The target is a type II toxin-antitoxin system RelE/ParE family toxin from Carbonactinospora thermoautotrophica.

Target sequence: MAYRIIFDPYADAVRKTLPLAAKVALRALLAALARDPTVVGRSVGGNPFHRSASFGKHGLVFYFDDMRQTITIKEIIWAK

Starting antibody Fv, with heavy (HC) and light (LC) chains each numbered sequentially: VH: QVQLVQSGAEVKKPGASVKVSCKASGYTFTKHYIHWVRQAPGQRPEWMGWIDPGLGISKYSQKFQDRVNLTRDTSASTVFMELINLRFEDTAIYYCIRMDDEWPWGQGTLVTVSS VL: EIVLTQSPLSLPVTLGQPASISCRSSQDLRYSNGETFLNWFQQRPGQSPRRLIYKVSERDSGVPDRFSGSGSGTDFTLRISRVEAEDIGVYYCMQTLQIPLTFGQGTRLEIK

Backbone model:
Amino acid sequence: MAYRIIFDPYADAVRKTLPLAAKVALRALLAALARDPTVVGRSVGGNPFHRSASFGKHGLVFYFDDMRQTITIKEIIWAK
Amino acid sequence: QVQLVQSGAEVKKPGASVKVSCKASGYTFTKHYIHWVRQAPGQRPEWMGWIDPGLGISKYSQKFQDRVNLTRDTSASTVFMELINLRFEDTAIYYCIRMDDEWPWGQGTLVTVSS
Amino acid sequence: EIVLTQSPLSLPVTLGQPASISCRSSQDLRYSNGETFLNWFQQRPGQSPRRLIYKVSERDSGVPDRFSGSGSGTDFTLRISRVEAEDIGVYYCMQTLQIPLTFGQGTRLEIK
Repeated sequence: MAYRIIFDPYADAVRKTLPLAAKVALRALLAALARDPTVVGRSVGGNPFHRSASFGKHGLVFYFDDMRQTITIKEIIWAK
Repeated sequence: QVQLVQSGAEVKKPGASVKVSCKASGYTFTKHYIHWVRQAPGQRPEWMGWIDPGLGISKYSQKFQDRVNLTRDTSASTVFMELINLRFEDTAIYYCIRMDDEWPWGQGTLVTVSS
Repeated sequence: EIVLTQSPLSLPVTLGQPASISCRSSQDLRYSNGETFLNWFQQRPGQSPRRLIYKVSERDSGVPDRFSGSGSGTDFTLRISRVEAEDIGVYYCMQTLQIPLTFGQGTRLEIK
């Protein structure tokens, strides 16, 4: 079953401001996360459910893989 | 086989800054976060922050946010921790740690702040 | 932030006897999936800390089976079934549920 993707307000605001190429790359990452977040990205450390994944050349997403097939996007960074 | 090797001890005056290096080997440097923890004499360890070596993106504990800077040189597989405006209370052993799999710790770097 | 409180802070023991160290958390350390992110570390004199136990009760690689962890929610225990001379040092609990990551005050294990 696919994971539900939820955005924290700050992450949602950043998402809206991304350049088009970054938005396209982010959409691809979100689709991969929705399919299986455990094989995408990596643990930030100490807790396997606090994860990050890169997108495009300069993007990084921090997300929680918690409860009942839901991914919460906590932060989106586009490092130019 | 996995190793984190830190630079040597430092003696600094109050108000100065220090930059501690942590060289990683035995794994793909950009695939694992590096965390920094310090331990003052007789005190519990304190978490300072982490860095993603791939993109160089860092996060810090609120206590250290204004004074710590984490950077890396991917060609040297090395992370750096810089702490500015040193105070006597900053005297501690500073550790770099990979907080996954084998949980390797660096050997520690003693930073002594004295006048 | 999550506060971890250890007791006792100093624990004198006789070689060959059991030892128990408690750690209490100010908040439930259970993640939404039921897993609990409480770890135990050993720091021998002059050395870096070494992880002994993760997820309350899982022994790390190379850790002798005389070390065990138990507990749930906010109350946790590290046990050493038979203390050996090499076990002297300071023991810390640490939570990795949320940042900032935090440690207990430490328990100094000493031989009587």

All the structures we look at are computed, and every effect on binding is an estimate that has not been tested experimentally.

## Variant 1: HC Tyr33Pro and LC Asn33Ser

The binder bearing HC Tyr33Pro and LC Asn33Ser is predicted to engage the target far less tightly than our baseline, the starting design. In that baseline, HC Tyr33 in CDR-H1 lies against target Arg42, Val44 and Phe62 and hydrogen-bonds to target Ser52, while LC Asn33 in CDR-L1 touches target Phe49. The variant has no reliable placement. Proline lacks tyrosine's reach and hydroxyl, but we cannot apportion the loss between two simultaneous changes.

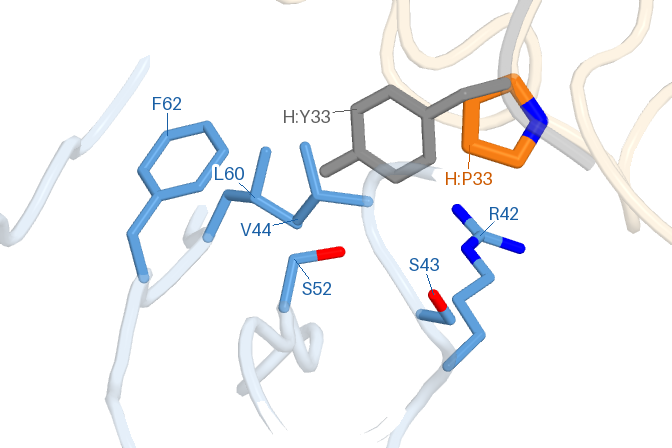
HC Tyr33Pro beside target Arg42, Val44, Ser52 and Phe62, with the old side chain gray, the new one orange and target residues blue. Each close-up shows one of several predicted models, with close polar atoms joined by dashes; the text counts only contacts that most of the models share.

## Variant 2: LC Thr96Lys

With LC Thr96Lys, the modeled interaction is severely undermined. This CDR-L3 threonine nestles against target Gly46 and hydrogen-bonds to its backbone, while its own backbone bonds to target Asn47. With lysine, the binder's position becomes uncertain. A long, charged side chain probably cannot fit where a short hydroxyl-bearing one meets the target's main chain.

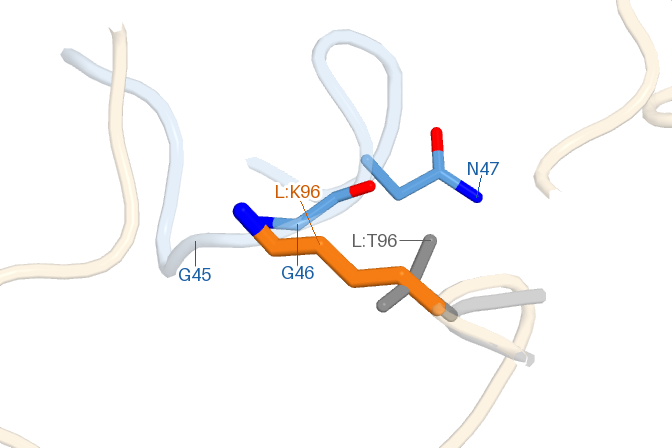
LC Thr96Lys near target Gly45, Gly46 and Asn47, with the variant laid onto the baseline pose.

## Variant 3: LC Phe37Thr

The predicted interaction between the target and the LC Phe37Thr variant suffers greatly. Phe37, in CDR-L1, spreads its ring across the target loop residues Asn47, Pro48 and Phe49. Threonine gives no trustworthy complex, presumably because a small branched side chain cannot replace that broad, flat surface.

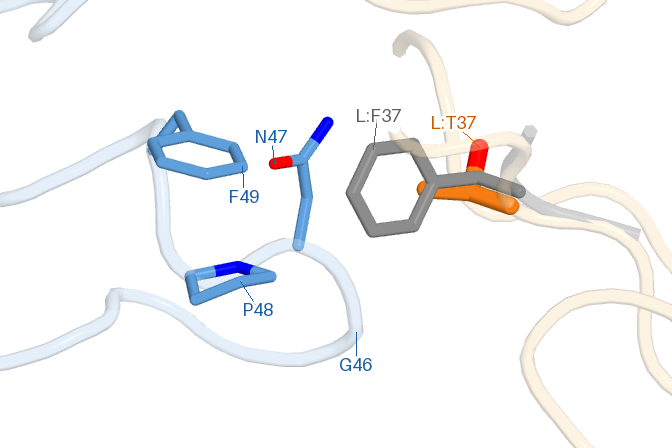
LC Phe37Thr, superimposed on the baseline pose, near target Asn47, Pro48 and Phe49.

## Variant 4: LC Leu101Tyr

The complex with the binder bearing LC Leu101Tyr is predicted to be tighter than the baseline complex. Leucine at this CDR-L3 position makes no consistent target contact. Tyrosine reaches target Gly46 and hydrogen-bonds to target His50 and the Gly45 backbone. Nearby, HC Trp103 also meets Gly46, although HC Leu55 leaves target His58.

Glycines leave the main chain exposed, so a flat ring can approach closely, which may explain the gain. We carry Tyr101 into the baseline.

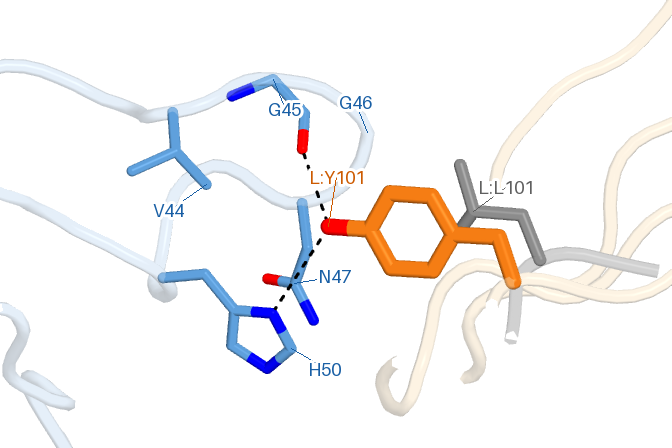
LC Leu101Tyr with target Gly45, Gly46 and His50.

## Variant 5: LC Tyr31Asn

Next comes LC Tyr31Asn, and the binder's predicted hold on the target is much looser. The CDR-L1 tyrosine rests against target Phe49 and hydrogen-bonds to the backbone of target Asp65. With asparagine, no dependable binding arrangement emerges. Its amide can form hydrogen bonds, but it likely lacks both the reach and the aromatic surface needed here.

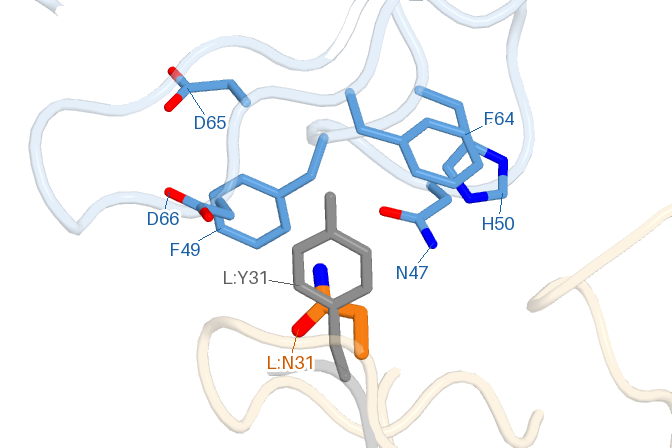
LC Tyr31Asn, overlaid on the baseline pose, near target Phe49, His50 and Asp65.

## Variant 6: LC Glu35Tyr

The binder bearing LC Glu35Tyr is expected to engage the target more tightly than the baseline does. Both the old and the new CDR-L1 side chain touch target Phe49, but an aromatic ring is plausibly a better partner for phenylalanine than a charged carboxylate.

Elsewhere, HC Asp52 gains contact with target Leu60, HC Trp103 loses target Gly46, and hydrogen bonds from LC Tyr31 to target Asp65 and from LC Thr96 to target Asn47 disappear. Tyr35 joins Tyr101 in the baseline.

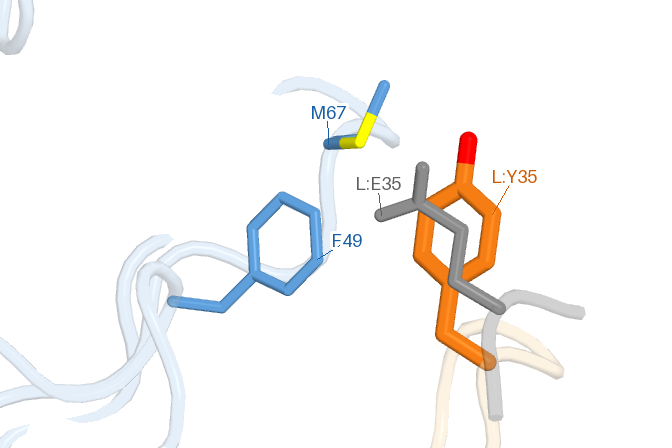
LC Glu35Tyr beside target Phe49 and Met67.

## Variant 7: HC Tyr33Gly and LC Phe37Pro

Together, HC Tyr33Gly and LC Phe37Pro sharply undermine the computed interaction. HC Gly33 keeps none of tyrosine's steady contacts with target Arg42, Ser43, Val44, Ser52 and Phe62. LC Pro37 retains target Asn47 but gives up Pro48 and Phe49. HC Trp50 picks up target Leu60 and a hydrogen bond to the Val44 backbone, apparently too little to offset removing two rings, whose separate costs we cannot tell.

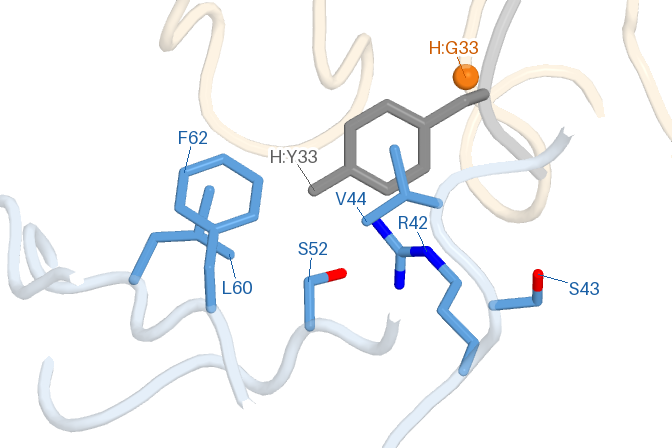
HC Tyr33Gly with target Arg42, Ser43, Val44, Ser52 and Phe62.

## Variant 8: LC Pro100His

The modeled interaction between the target and the LC Pro100His variant suffers. Neither residue at this CDR-L3 position makes steady contact with the target, so direct contacts do not explain the result. Some hydrogen bonds appear elsewhere, while HC Tyr33, Trp50 and Asp52 lose contact with target Phe62, Val44 and Leu60, respectively. Perhaps proline holds the loop in a shape that helps seat both chains.

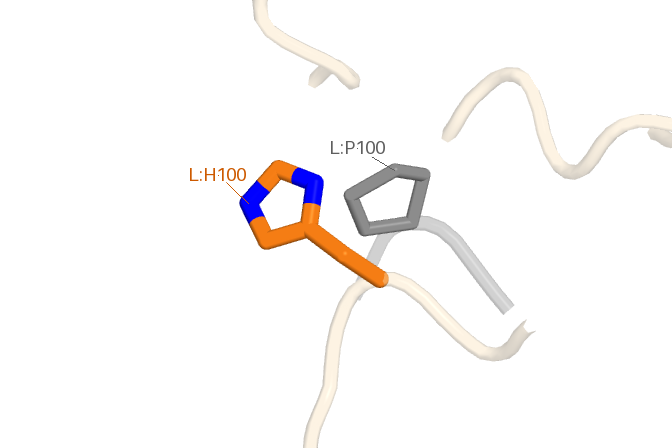
LC Pro100His, with no target residue close enough to be drawn.

## Variant 9: HC Tyr33Asp

With HC Tyr33Asp, the complex is likely far looser than with the baseline. Tyrosine's contacts across the target's Arg42 to Val44 strand, Ser52 and Phe62 give way to a complex that cannot be modeled reliably. You might expect aspartate to pair with target Arg42, but a short carboxylate seems a poor substitute for a ring covering a partly hydrophobic patch. This time, position 33 alone accounts for the loss.

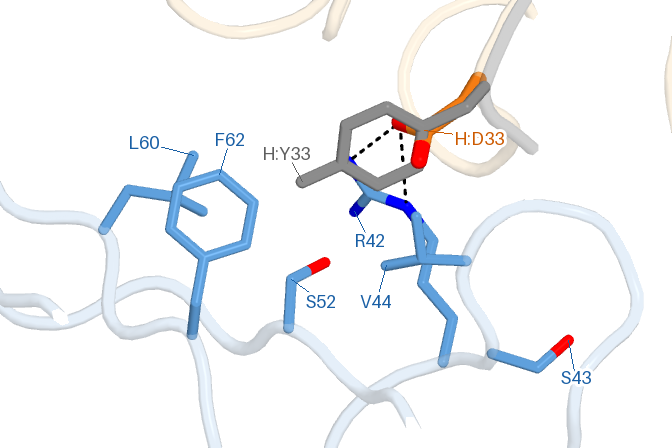
HC Tyr33Asp near target Arg42, Val44, Ser52 and Phe62.

## Variant 10: HC Asp52Glu and LC Leu97Gln

Here the changes are HC Asp52Glu and LC Leu97Gln, and the predicted hold on the target is tighter. In CDR-H2, glutamate preserves aspartate's salt bridge to target Arg42 and its contact with target Leu60, and the longer side chain also lies against the arginine. In CDR-L3, leucine only grazes target Asn47, whereas Gln97 hydrogen-bonds through its backbone to target Asn47 and His50, suggesting a slightly reseated loop.

HC His35 and Trp103 also gain contacts with target Gly45 and Gly46, respectively, while HC Leu55 loses target Leu60. Neither change is tested alone, so the credit belongs to the pair, and both enter the baseline.

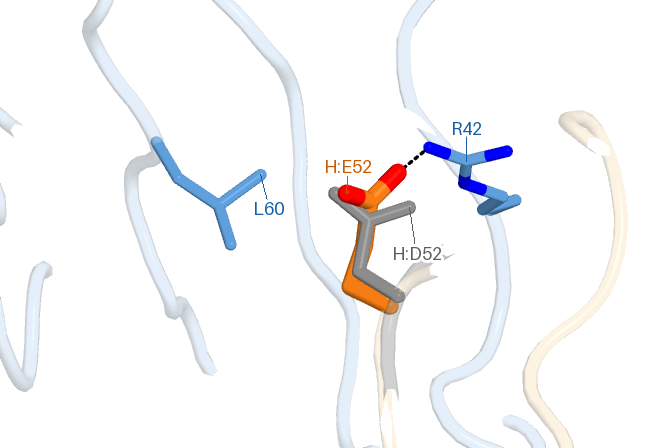
HC Asp52Glu with target Arg42 and Leu60.

## Variant 11: LC Tyr101Phe

The binder bearing LC Tyr101Phe is predicted to engage the target about as tightly as the baseline does. Phenylalanine still covers target Gly45 and Gly46, but without a hydroxyl it loses the hydrogen bond to the Gly45 backbone. This suggests that the ring supplies most of the advantage over the original leucine. We keep tyrosine.

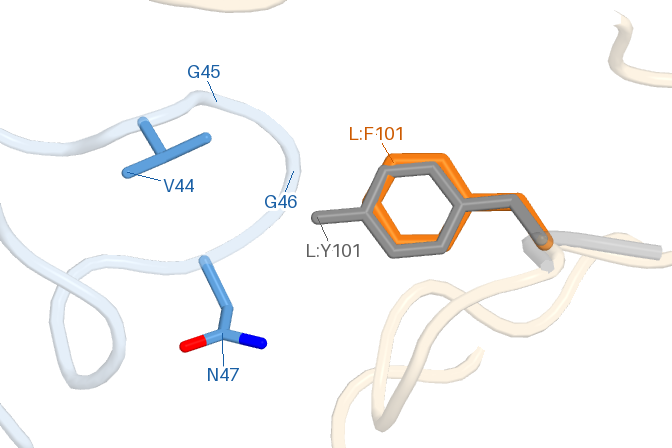
LC Tyr101Phe beside target Gly45 and Gly46.

## Variant 12: HC Glu52His

HC Glu52His undermines the modeled interaction. Histidine still touches target Leu60, but both the salt bridge and the packing against target Arg42 are gone, and HC Leu55 trades target His58 for Leu60. Aspartate and glutamate each pair with this arginine, so the missing negative charge is the likely cause. Glutamate stays.

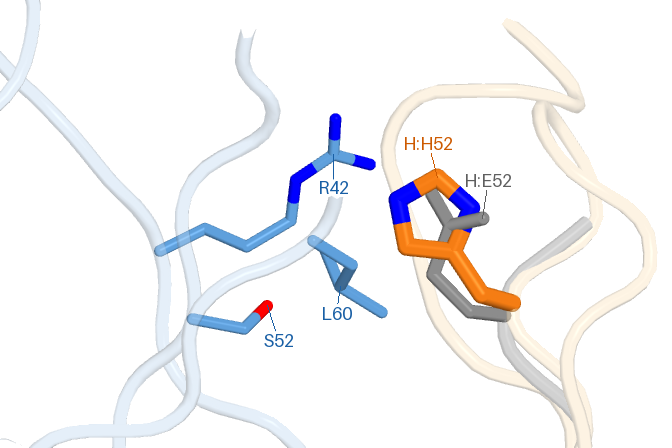
HC Glu52His with target Arg42, Ser52 and Leu60.

## Variant 13: HC Tyr33Ser and LC Phe37Asn

The predicted interaction suffers badly in the variant with HC Tyr33Ser and LC Phe37Asn. HC Ser33 merely brushes target Val44, losing tyrosine's contacts with target Ser43 and Phe62 and its hydrogen bond to Ser52. LC Asn37 hydrogen-bonds to target Asn47 but abandons Pro48 and Phe49. We cannot separate the two effects, yet small polar groups appear unable to make up for the lost aromatic surface.

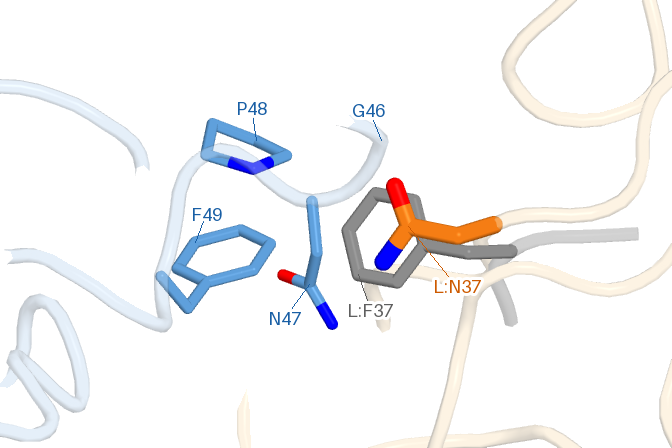
LC Phe37Asn near target Asn47, Pro48 and Phe49.

## Variant 14: HC Tyr33Arg and LC Phe37Tyr

The complex bearing HC Tyr33Arg and LC Phe37Tyr is likely much looser than the baseline complex. The original rings cover target Val44 and Phe62 on the HC side and the Asn47 to Phe49 loop on the LC side; the variant has no convincing placement. Arginine would bring positive charge close to target Arg42, and the extra hydroxyl might crowd the loop. Whether LC Tyr37 alone is tolerated remains open.

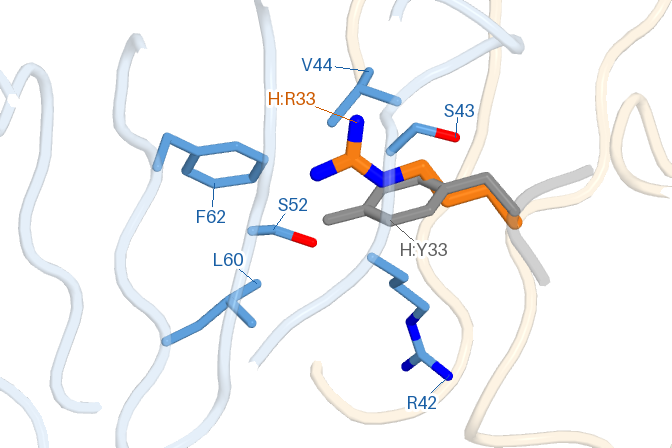
HC Tyr33Arg near target Arg42, Val44, Ser52 and Phe62.

## Variant 15: HC Tyr33Lys

Now take HC Tyr33Lys: the computed hold on the target is far looser. Tyrosine contacts target Ser43, Val44, Ser52 and Phe62, whereas lysine leaves the binding position unresolved. Since aspartate also fares poorly here, the sign of the charge is unlikely to be the whole explanation. What every replacement lacks is the aromatic ring.

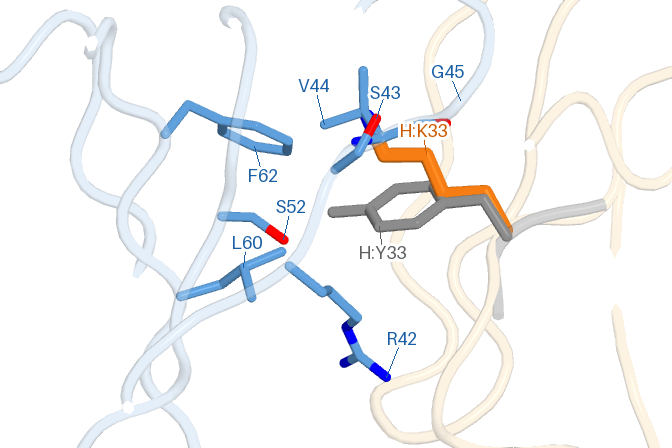
HC Tyr33Lys, placed on the baseline pose, near target Arg42, Val44, Ser52 and Phe62.

## Variant 16: LC Tyr35Trp

The binder bearing LC Tyr35Trp is expected to engage the target about as tightly as the baseline does. Tryptophan keeps the contact with target Phe49 and extends to target Met67, while HC Tyr33 loses target Ser43. Either aromatic seems to suit Phe49, and the larger ring brings no clear benefit. Tyrosine remains.

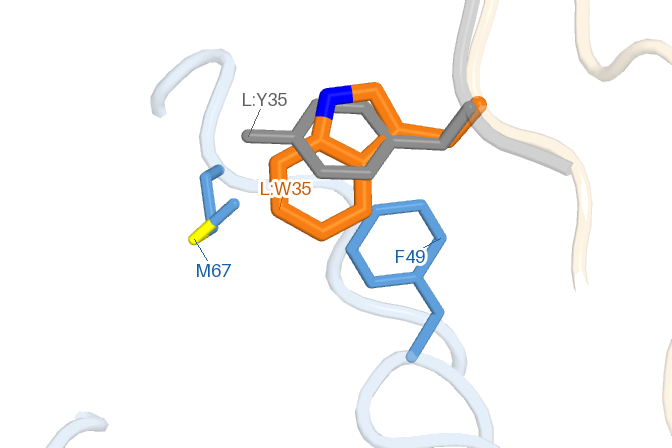
LC Tyr35Trp beside target Phe49 and Met67.

## Variant 17: HC Lys59Tyr

With HC Lys59Tyr, the predicted interaction is undermined. This CDR-H2 lysine lies against target Phe62 and forms a salt bridge with target Glu75. Tyrosine touches Glu75, but offers no complementary charge and loses Phe62. Other contacts shift in both directions, but the broken ion pair is the simplest explanation, and we keep lysine.

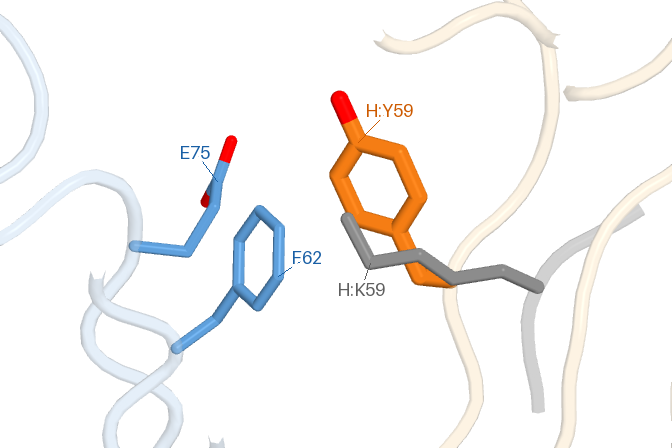
HC Lys59Tyr with target Phe62 and Glu75.

## What the target wants

The best design overall is variant 10, which carries HC Asp52Glu with LC Glu35Tyr, Leu97Gln and Leu101Tyr. Its modeled interface is confident, and it is predicted to bind far better than the starting design.

Final sequence: VH: QVQLVQSGAEVKKPGASVKVSCKASGYTFTKHYIHWVRQAPGQRPEWMGWIEPGLGISKYSQKFQDRVNLTRDTSASTVFMELINLRFEDTAIYYCIRMDDEWPWGQGTLVTVSS VL: EIVLTQSPLSLPVTLGQPASISCRSSQDLRYSNGYTFLNWFQQRPGQSPRRLIYKVSERDSGVPDRFSGSGSGTDFTLRISRVEAEDIGVYYCMQTQQIPYTFGQGTRLEIK

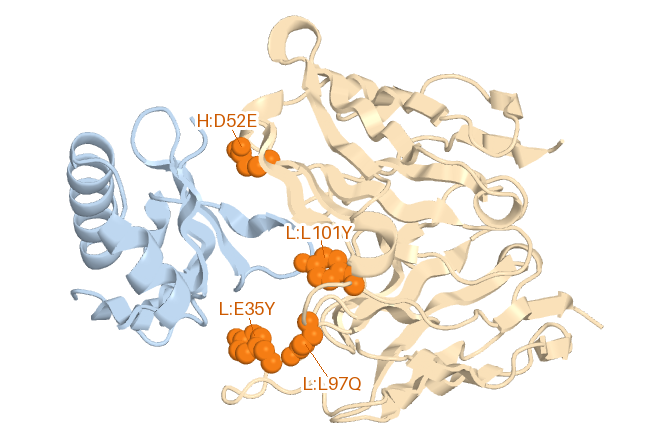
The whole final complex, with the target pale blue, the binder pale orange and the side chains that differ from the start as orange spheres.

The predictions favor aromatic coverage of the target's Arg42 to Phe49 stretch and its neighbors. HC Tyr33 covers target Val44 and Phe62, LC Phe37 spans the Asn47 to Phe49 loop, and LC Tyr31 meets Phe49. Tyrosine or tryptophan suits LC 35, also beside Phe49, and tyrosine or phenylalanine suits LC 101, over the target's two glycines.

They also favor matched charges: an acid at HC 52 for target Arg42, and lysine at HC 59 for target Glu75. In CDR-L3, they favor the compact Thr96 against target Gly46 and proline at LC 100, with LC Gln97 supported only alongside HC Glu52.

What they discourage is trading the key rings for small or charged side chains, putting lysine at LC 96, or giving up either salt bridge, even for an aromatic residue.